# Reading a nanobody interface, one mutant at a time

The target, a class II aldolase/adducin family protein from Bacillota: MSWTKEEEVKLRQVVKDSGVKLLKENLVQGTWGNMAQRLDSEYMLVTPTGLDYEALSPEDMPVVSIADPSVWRDGKKPTSERKIHAYLMLNRSEINATIHSHPYYGSIFASARKELPEEAMTEEEKKLLGGSIRVGAYGLPGTKKLKEGTVKAMEGRNACFMANHGVFCAGKDMEEAFEIIRCLERVCKRYIEQLTVKATGAKEYSDGLLFDYFIKKCGR

The starting nanobody: QVQLVESGGGLVQAGGSLRLSCAASGYIPFIFFRGWYRQAPGKERELVAGIIYIFGSIYYADSVKGRFTISRDNAKNTVYLQMNSLKPEDTAVYYCAAALFFDLDYFYWGQGTQVTVSS

This is the structural model for those sequences.
């Protein structure tokens, strides 16, 4: 292994702290989601399956083989979605941290299977996100279909939506991965507000405008 | 795809009550809007009650305010319309609706349930 025990302990704490921070910043609904932190070219830490982030201990996180995520040690049973994290780290050496989460505004796009266009972004946001945000094809959690759809949507990007399943983000470290998910949520919220204002002809956004839209655009 | 199934309609005397249910099926991790519309013969379909899930904001049409209550059971993925103090002018086909986004491309309808209020 090419990392020290001291580095491992630190990175285990980083993943724990990041999970709590997702909750604190409303970037997760409940405890749904998972994270991975690269240790080296061959191994990563992942969050375990079925775990509340507030109850997560640093030692609960298994060390998982990136090349073969069925091989793991030194923690509890890893997330069923570890293959997505592993594939990205295996094929994109610049990725050292990945986050799958269910933030409020991003989940609207994922549920609607609606892409987030570059026109919704500033130049700085576009650079951080890598471009427009695609929607990965629907798949059940833990399946090959979900992995393949997510991986395709992540090509040339640092984030994507997962159809009916939340968002996926990747960064060079956990700090950048957090900046990416914060940025994505901010842009999603702003774009929804802009679309609502445009559709209603209002001067500025308010929550009441959404009902005005639904009243005026009743189904045919 | 989202499928919506209404139930609970029927014939009731003026002053009576009915409770409509609308179950959503399929894998739906998030719904942006759920609402109840109604359409009487020869009239346009109108929104009578709605809820925006992310904010918990609730709308009632003036004609039903104080008499109708929309509520939800997230575990069953179901919304309800409790209709009290019913009047003959409430007679209509009631449709539940769901939106995954605010434009019409992501707007889904149930098949409708008849509510008839006799005088």
């Amino acid at each position: 292994m090419s990392w020290t025990k001291e580095e491992e302990v630190k990175l285990r704490q980083v993943v724990k702290d990041s999970g709590v921070k997702l909750l604190k910043e409303n970037l997760v609904q409940g405890t749904w989601g998972n994270m991975a932190q690269r240790l080296d070219s061959e191994y990563m830490l992942v969050t375990p399956t079925g775990l509340d982030y507030e109850a997560l201990s640093p030692e609960d996180m298994p060390v998982v083989s990136i090349a073969d995520p069925s091989v793991w040690r030194d923690g509890k049973k890893p997330t069923s979605e570890r293959k997505i994290h592993a594939y990205l780290m295996l094929n994109r050496s610049e990725i050292n941290a990945t986050i799958h989460s269910h933030p409020y505004y991003g989940s609207i796009f994922a549920s609607a299977r609606k892409e987030l266009p570059e026109e919704a972004m500033t130049e700085e946001e576009k650079k951080l996100l890598g471009g427009s945000i695609r929607v990965g094809a629907y798949g059940l959690p833990g399946t090959k279909k979900l992995k393949e759809g997510t991986v395709k949507a992540m090509e040339g990007r640092n984030a994507c939506f997962m159809a009916n399943h939340g968002v996926f983000c990747a960064g060079k470290d956990m700090e950048e991965a957090f900046e990416i998910i914060r940025c994505l949520e901010r842009v999603c919220k702003r774009y929804i507000e802009q679309l609502t204002v445009k559709a209603t002809g209002a001067k500025e956004y308010s929550d009441g405008l959404l009902f005005d839209y639904f009243i005026k655009k009743c189904g045919r | 795809q989202v499928q919506l199934v209404e139930s609970g309609g029927g014939l009731v005397q003026a002053g009576g009550s009915l409770r409509l249910s609308c179950a959503a099926s399929g894998y739906i991790p998030f719904i942006f809007f759920r609402g109840w519309y109604r359409q009487a013969p020869g009239k346009e379909r109108e929104l009578v009650a709605g809820i925006i899930y992310i904010f918990g904001s609730i709308y009632y049409a003036d004609s039903v305010k104080g008499r109708f209550t929309i509520s939800r059971d997230n575990a069953k993925n179901t919304v309800y319309l409790q209709m009290n103090s019913l009047k003959p002018e409430d007679t209509a086909v009631y449709y539940c609706a769901a939106a995954l986004f605010f434009d019409l491309d992501y707007f889904y309808w149930g098949q409708g349930t008849q509510v008839t209020v006799s005088s």

The site is largely helical, with a hydrophobic surface formed by target Ile108, Leu195, Leu210, Phe211 and Phe214. Target His102, Lys114 and Asn164 offer polar partners. All three of the binder's CDR loops take part, along with some framework.

Every structure and outcome here comes from computation rather than measurement. Numbering runs sequentially along each chain, without an antibody scheme, and all changes are in the binder.

## Mutant 1

Binder Phe32, in CDR1, rests against target Ile108, Leu210 and Phe214, the last also touched by CDR3's Phe107. Would you expect serine in place of Phe32 and tyrosine in place of Phe107 to help engagement?

Prediction: No, they should hinder it. No reliable pose emerges. Serine probably leaves hydrophobic surface uncovered, though tyrosine may contribute.

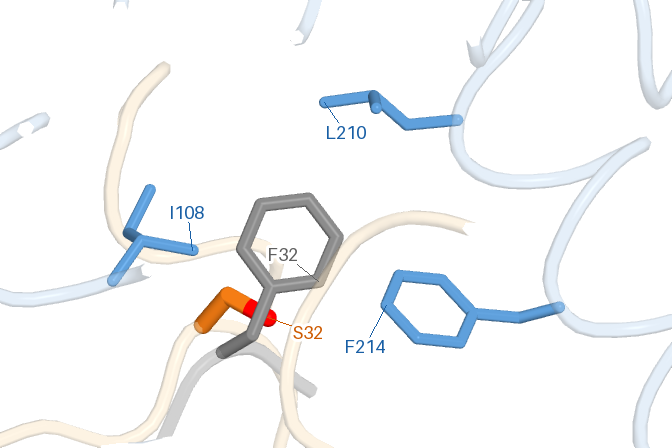
Serine (orange) in place of Phe32 (gray), with target Ile108, Leu210 and Phe214 (blue). Each close-up shows one of several predicted models, with close polar atoms joined by dashes; the text goes by what most predictions agree on, which may be fewer bonds.

## Mutant 2

Weaker or stronger: the starting binder with only asparagine in place of Phe32, facing that same hydrophobic patch?

Prediction: Weaker. Placement is again uncertain. This single change suggests that a small polar side chain cannot replace the ring's packing.

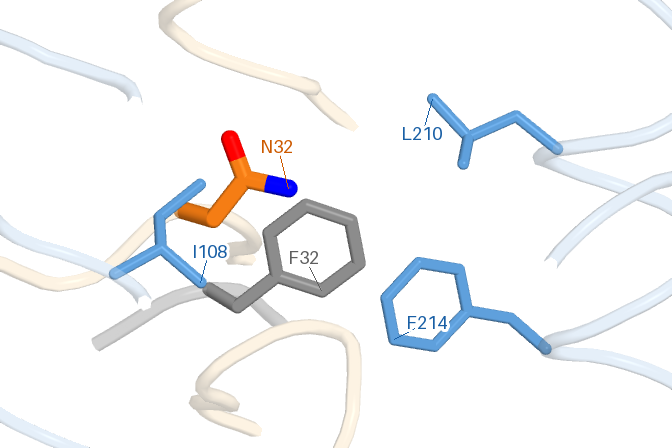
Asparagine in place of Phe32, with target Ile108, Leu210 and Phe214.

## Mutant 3

CDR2's Gly50 grazes target Phe211, and CDR3's Ala99 meets target Phe214. Would proline in place of Gly50 and asparagine in place of Ala99 give a better binder?

Prediction: No, a worse one, with no dependable pose. Proline may strain the backbone, or asparagine may be too polar beside the ring.

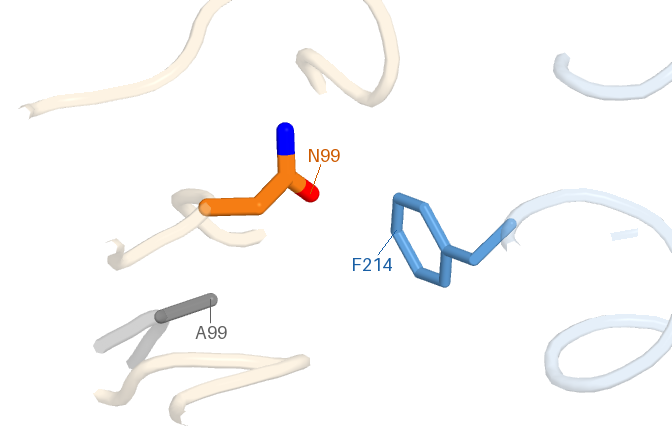
Asparagine in place of Ala99, with target Phe214.

## Mutant 4

Binder Ile28 has no lasting contact. In CDR3, Tyr106 touches target Ala112, while Phe102 lies against target Leu195, Thr196, Tyr213 and Phe214. Should leucine in place of Ile28, valine in place of Phe102 and threonine in place of Tyr106 help engagement?

Prediction: Yes, greatly, and all three are carried forward. Val102 keeps target Leu195 and a backbone hydrogen bond to Tyr213. Leu28 brushes target Asn164, and Thr106 skims target Ala112 and Lys114. Smaller side chains may let CDR3 settle, but the contacts do not explain the gain.

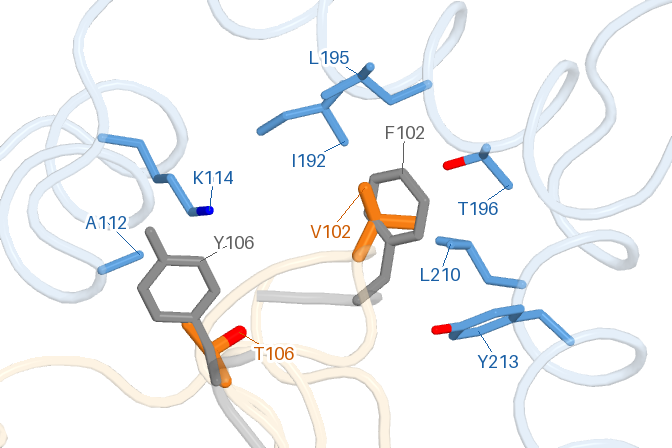
Valine and threonine in place of Phe102 and Tyr106, with target Ala112, Leu195 and Tyr213.

## Mutant 5

Binder Gly50 lies near target Phe211, and binder Phe107 leans on target Phe214 and Lys217. Weaker or stronger: valine in place of Gly50 with methionine in place of Phe107?

Prediction: Much weaker. The binder finds no convincing position. Crowding by valine or loss of aromatic packing could be responsible.

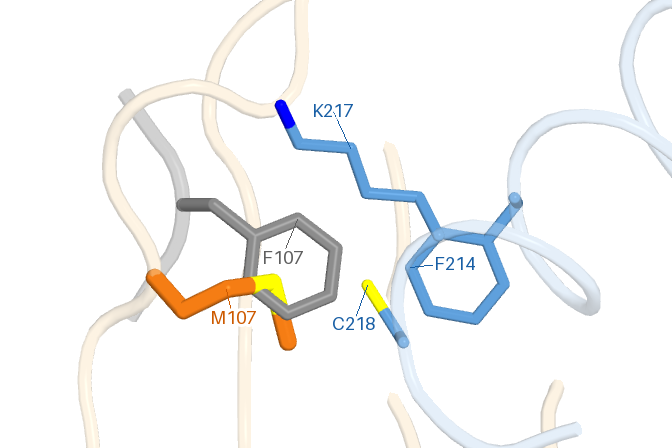
Methionine in place of Phe107, with target Phe214, Lys217 and Cys218.

## Mutant 6

Binder Phe33 touches target Phe211 and shares target Phe214 with binder Ala99. Would tyrosine in place of both Phe33 and Ala99 give a better binder?

Prediction: No, a far worse one, of uncertain placement. Position 99 may lack room for larger residues, as mutant 3 also hints, and burying a hydroxyl at 33 could be costly.

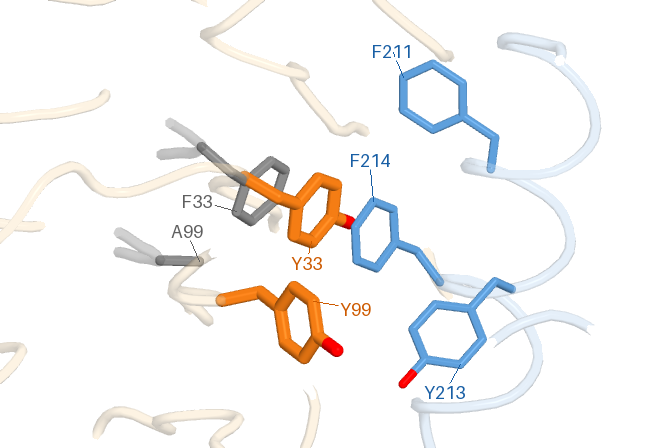
Tyrosines in place of Phe33 and Ala99, with target Phe211, Tyr213 and Phe214.

## Mutant 7

Binder Phe101 nestles among target Ile108, Phe109, Ala112, Lys114, Ile192 and Leu195. Binder Asp103 forms a salt bridge with that lysine, and binder Ile58 grazes target Phe211. Should leucine in place of both Ile58 and Phe101, with tyrosine in place of Asp103, help engagement?

Prediction: No, they should hinder it severely. No trustworthy pose remains, plausibly because the pocket is underfilled and the charge pair gone.

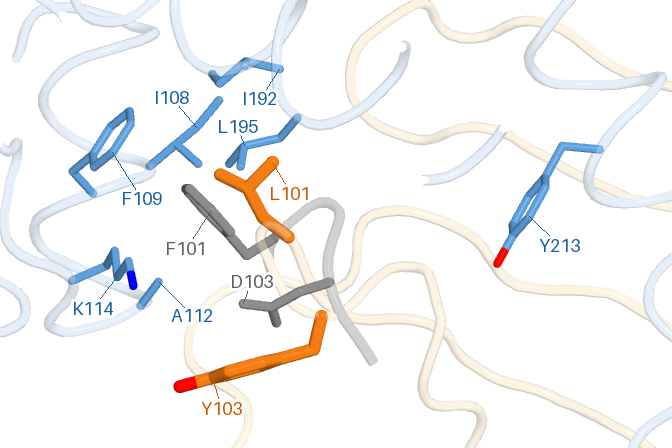
Leucine and tyrosine in place of Phe101 and Asp103, with target Phe109, Lys114 and Ile192.

## Mutant 8

CDR2's Ile52 sits against target Leu210 and Phe211. Weaker or stronger: the binder with arginine in place of Ile52?

Prediction: Stronger, making this the best design so far. Arg52 retains target Leu210. Binder Tyr53 gains a hydrogen bond to target Gln29 and contact with Tyr104. Binder Phe30 reaches target His102, while binder Phe55 leaves target Tyr105. Arginine's long stem probably preserves some packing while its neighbors adjust.

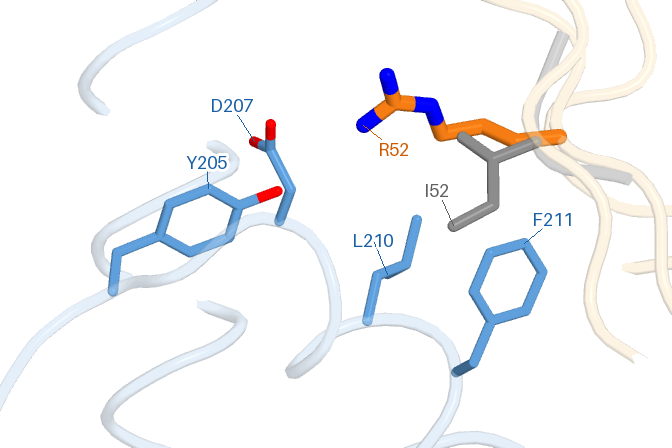
Arginine in place of Ile52, with target Asp207, Leu210 and Phe211.

## Mutant 9

Binder Val102 touches target Tyr213, and binder Asp103 pairs with target Lys114. Would methionine in place of Val102 and valine in place of Asp103 give a better binder?

Prediction: No, a much worse one, without a settled pose. As in mutant 7, the lost charge is a suspect, but neither mutant isolates it.

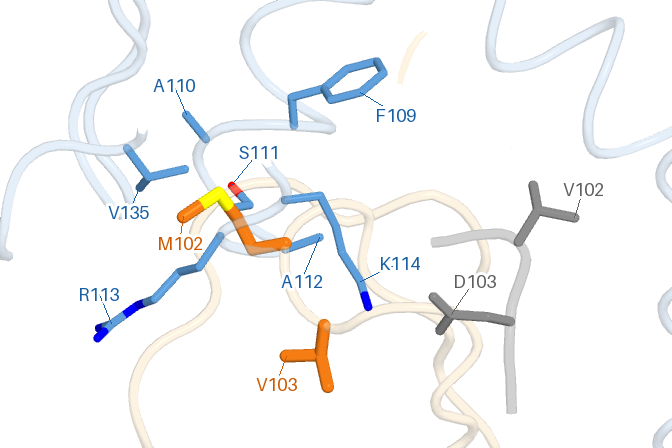
Methionine and valine in place of Val102 and Asp103, overlaid on the earlier pose, with target Ala112 and Lys114.

## Mutant 10

Binder Tyr27 contacts target Tyr138 and makes a backbone hydrogen bond to Asn164. Binder Leu100 covers target Ala112. Should aspartate in place of Tyr27 and threonine in place of Leu100 help engagement?

Prediction: No, they should hinder it greatly. The arrangement becomes doubtful, perhaps because both shorter, more polar side chains sacrifice packing.

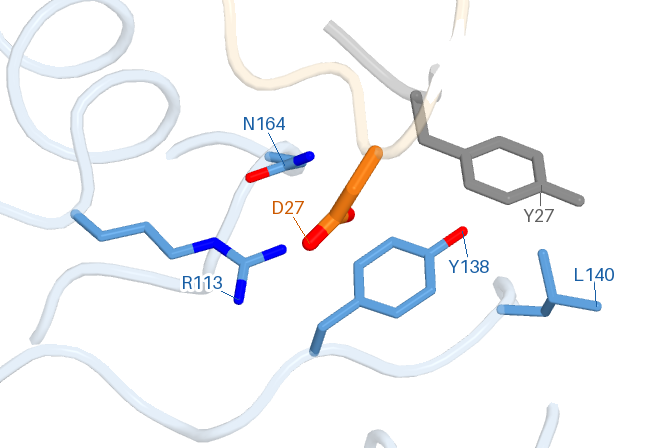
Aspartate in place of Tyr27, overlaid on the earlier pose, with target Tyr138 and Asn164.

## Mutant 11

Binder Tyr53 hydrogen-bonds to target Gln29 and touches Tyr104 and Ile108. Binder Phe55 shares Tyr104, and binder Thr106 skims target Lys114. Weaker or stronger: asparagine in place of Tyr53, glycine in place of Phe55 and isoleucine in place of Thr106?

Prediction: Much weaker. None of the new residues holds a contact, the binder shifts, and framework Tyr37 loses its hydrogen bond to target Phe214's backbone. The CDR2 rings may have braced the pose.

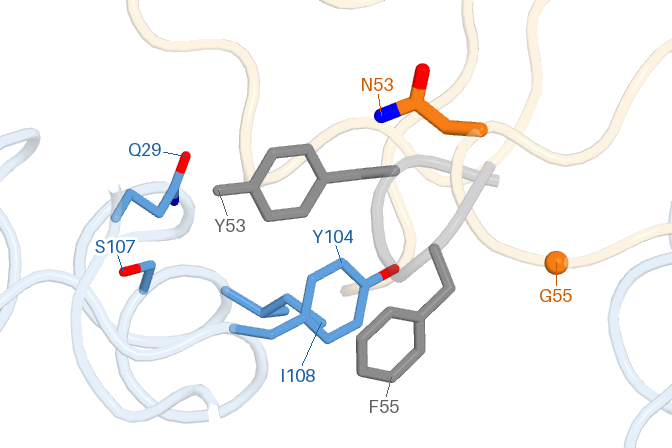
Asparagine and glycine in place of Tyr53 and Phe55, with target Gln29, Tyr104 and Ile108.

## Mutant 12

In CDR1, Pro29 brushes target Asn164, while Phe30 touches target His102 and Ser107 and hydrogen-bonds through its backbone to Ser111. Would glutamate in place of Pro29 and isoleucine in place of Phe30 give a better binder?

Prediction: Yes, and both are kept. Glu29 lies against target His102 and Asn164, hydrogen-bonding to the first and, through its backbone, the second. Ile30 meets target Ser107 and Ile108 and retains the Ser111 bond. Replacing proline frees a backbone NH, which may suit this polar corner.

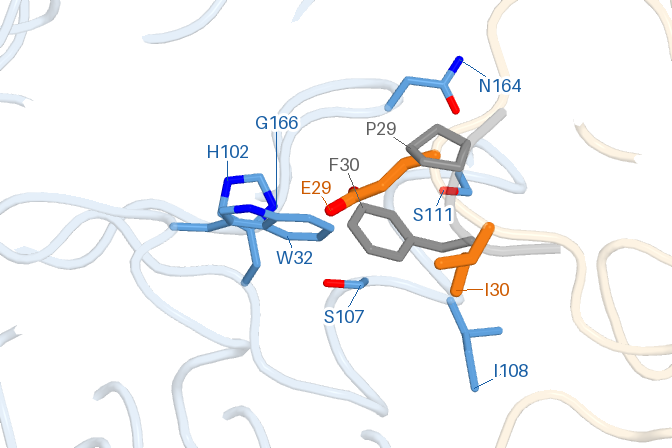
Glutamate and isoleucine in place of Pro29 and Phe30, with target His102, Ile108 and Asn164.

## Mutant 13

Binder Glu29 holds those hydrogen bonds, Gly50 grazes target Phe211, and binder Leu104 rests on target Lys217. Should proline in place of Glu29, methionine in place of Gly50 and serine in place of Leu104 help engagement?

Prediction: No, they should hinder it sharply. Pro29 loses the bonds, and Ser104 only skims target Tyr213 and Lys217. These losses apparently outweigh Met50's new packing against target Phe211 and Phe214.

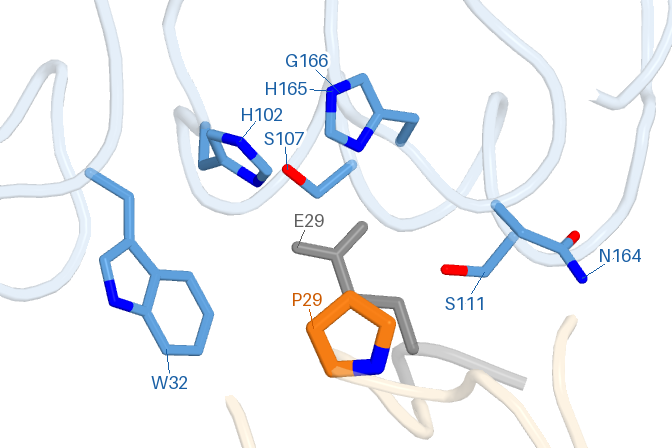
Proline in place of Glu29, with target His102 and Asn164.

## Mutant 14

Binder Phe33 spans target Phe211 and Phe214, while binder Gly50 scarcely reaches the former. Weaker or stronger: leucine in place of Phe33 with methionine in place of Gly50?

Prediction: Neither, so the best design so far stands. Leu33 keeps only Phe214, while Met50 covers both rings, perhaps compensating. Binder Arg52 trades its packing for a hydrogen bond to target Tyr105 and a salt bridge with Asp207.

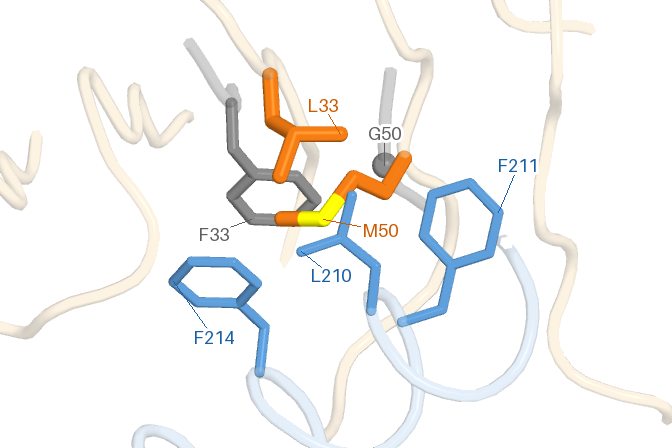
Leucine and methionine in place of Phe33 and Gly50, with target Leu210, Phe211 and Phe214.

## Mutant 15

Binder Glu29 bonds to target His102 and Asn164, binder Gly50 borders target Phe211, and binder Phe101 fills its hydrophobic pocket. Would aspartate in place of both Glu29 and Gly50, with arginine in place of Phe101, give a better binder?

Prediction: No, a far worse one, in a different pose. Asp29 has no stable partner, Asp50 brushes target Asn164, and Arg101 makes a backbone hydrogen bond to target Trp32. Charges probably fit poorly against the original hydrophobic surface.

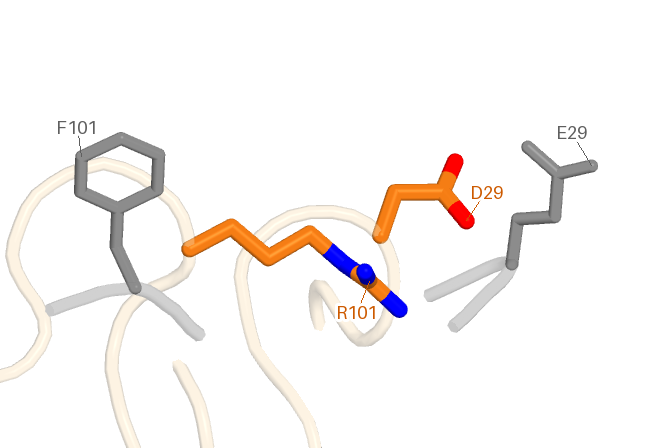
Arginine and aspartate in place of Phe101 and Glu29, with the old binder overlaid on the new pose.

## What this target wants

The best design overall is mutant 12, which includes the changes from mutants 4 and 8 and is predicted to bind far better than the start: QVQLVESGGGLVQAGGSLRLSCAASGYLEIIFFRGWYRQAPGKERELVAGIRYIFGSIYYADSVKGRFTISRDNAKNTVYLQMNSLKPEDTAVYYCAAALFVDLDTFYWGQGTQVTVSS

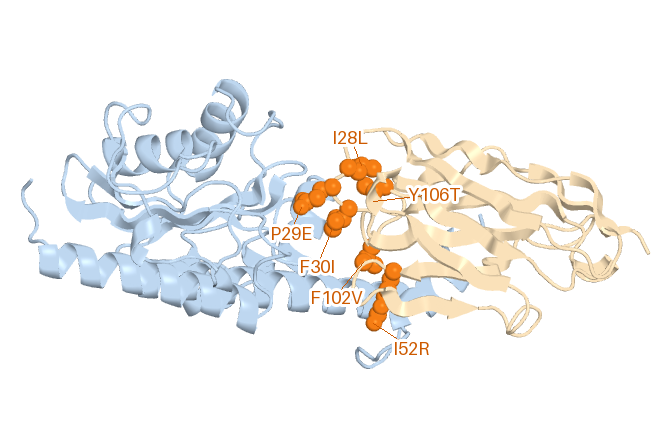
The final complex, with the target pale blue, the binder pale orange and changed side chains as orange spheres.

The predictions favor a hydrophobic center, with binder Phe32, Phe33, Phe101 and Phe107 against the target's helices, although only Phe32 is tested alone. Around it, they favor arginine at 52, aromatics at 27, 53 and 55, Glu29 facing target His102, and Asp103 facing target Lys114. Compact residues at 99, 102 and 106 and aliphatic ones at 30, 100 and 104 also appear suitable, on evidence from combined changes.

They disfavor polar or charged replacements in the center, stripping the CDR2 rings and removing the charge at 103. Glycine remains the safest choice at 50, though methionine is tolerated alongside Leu33.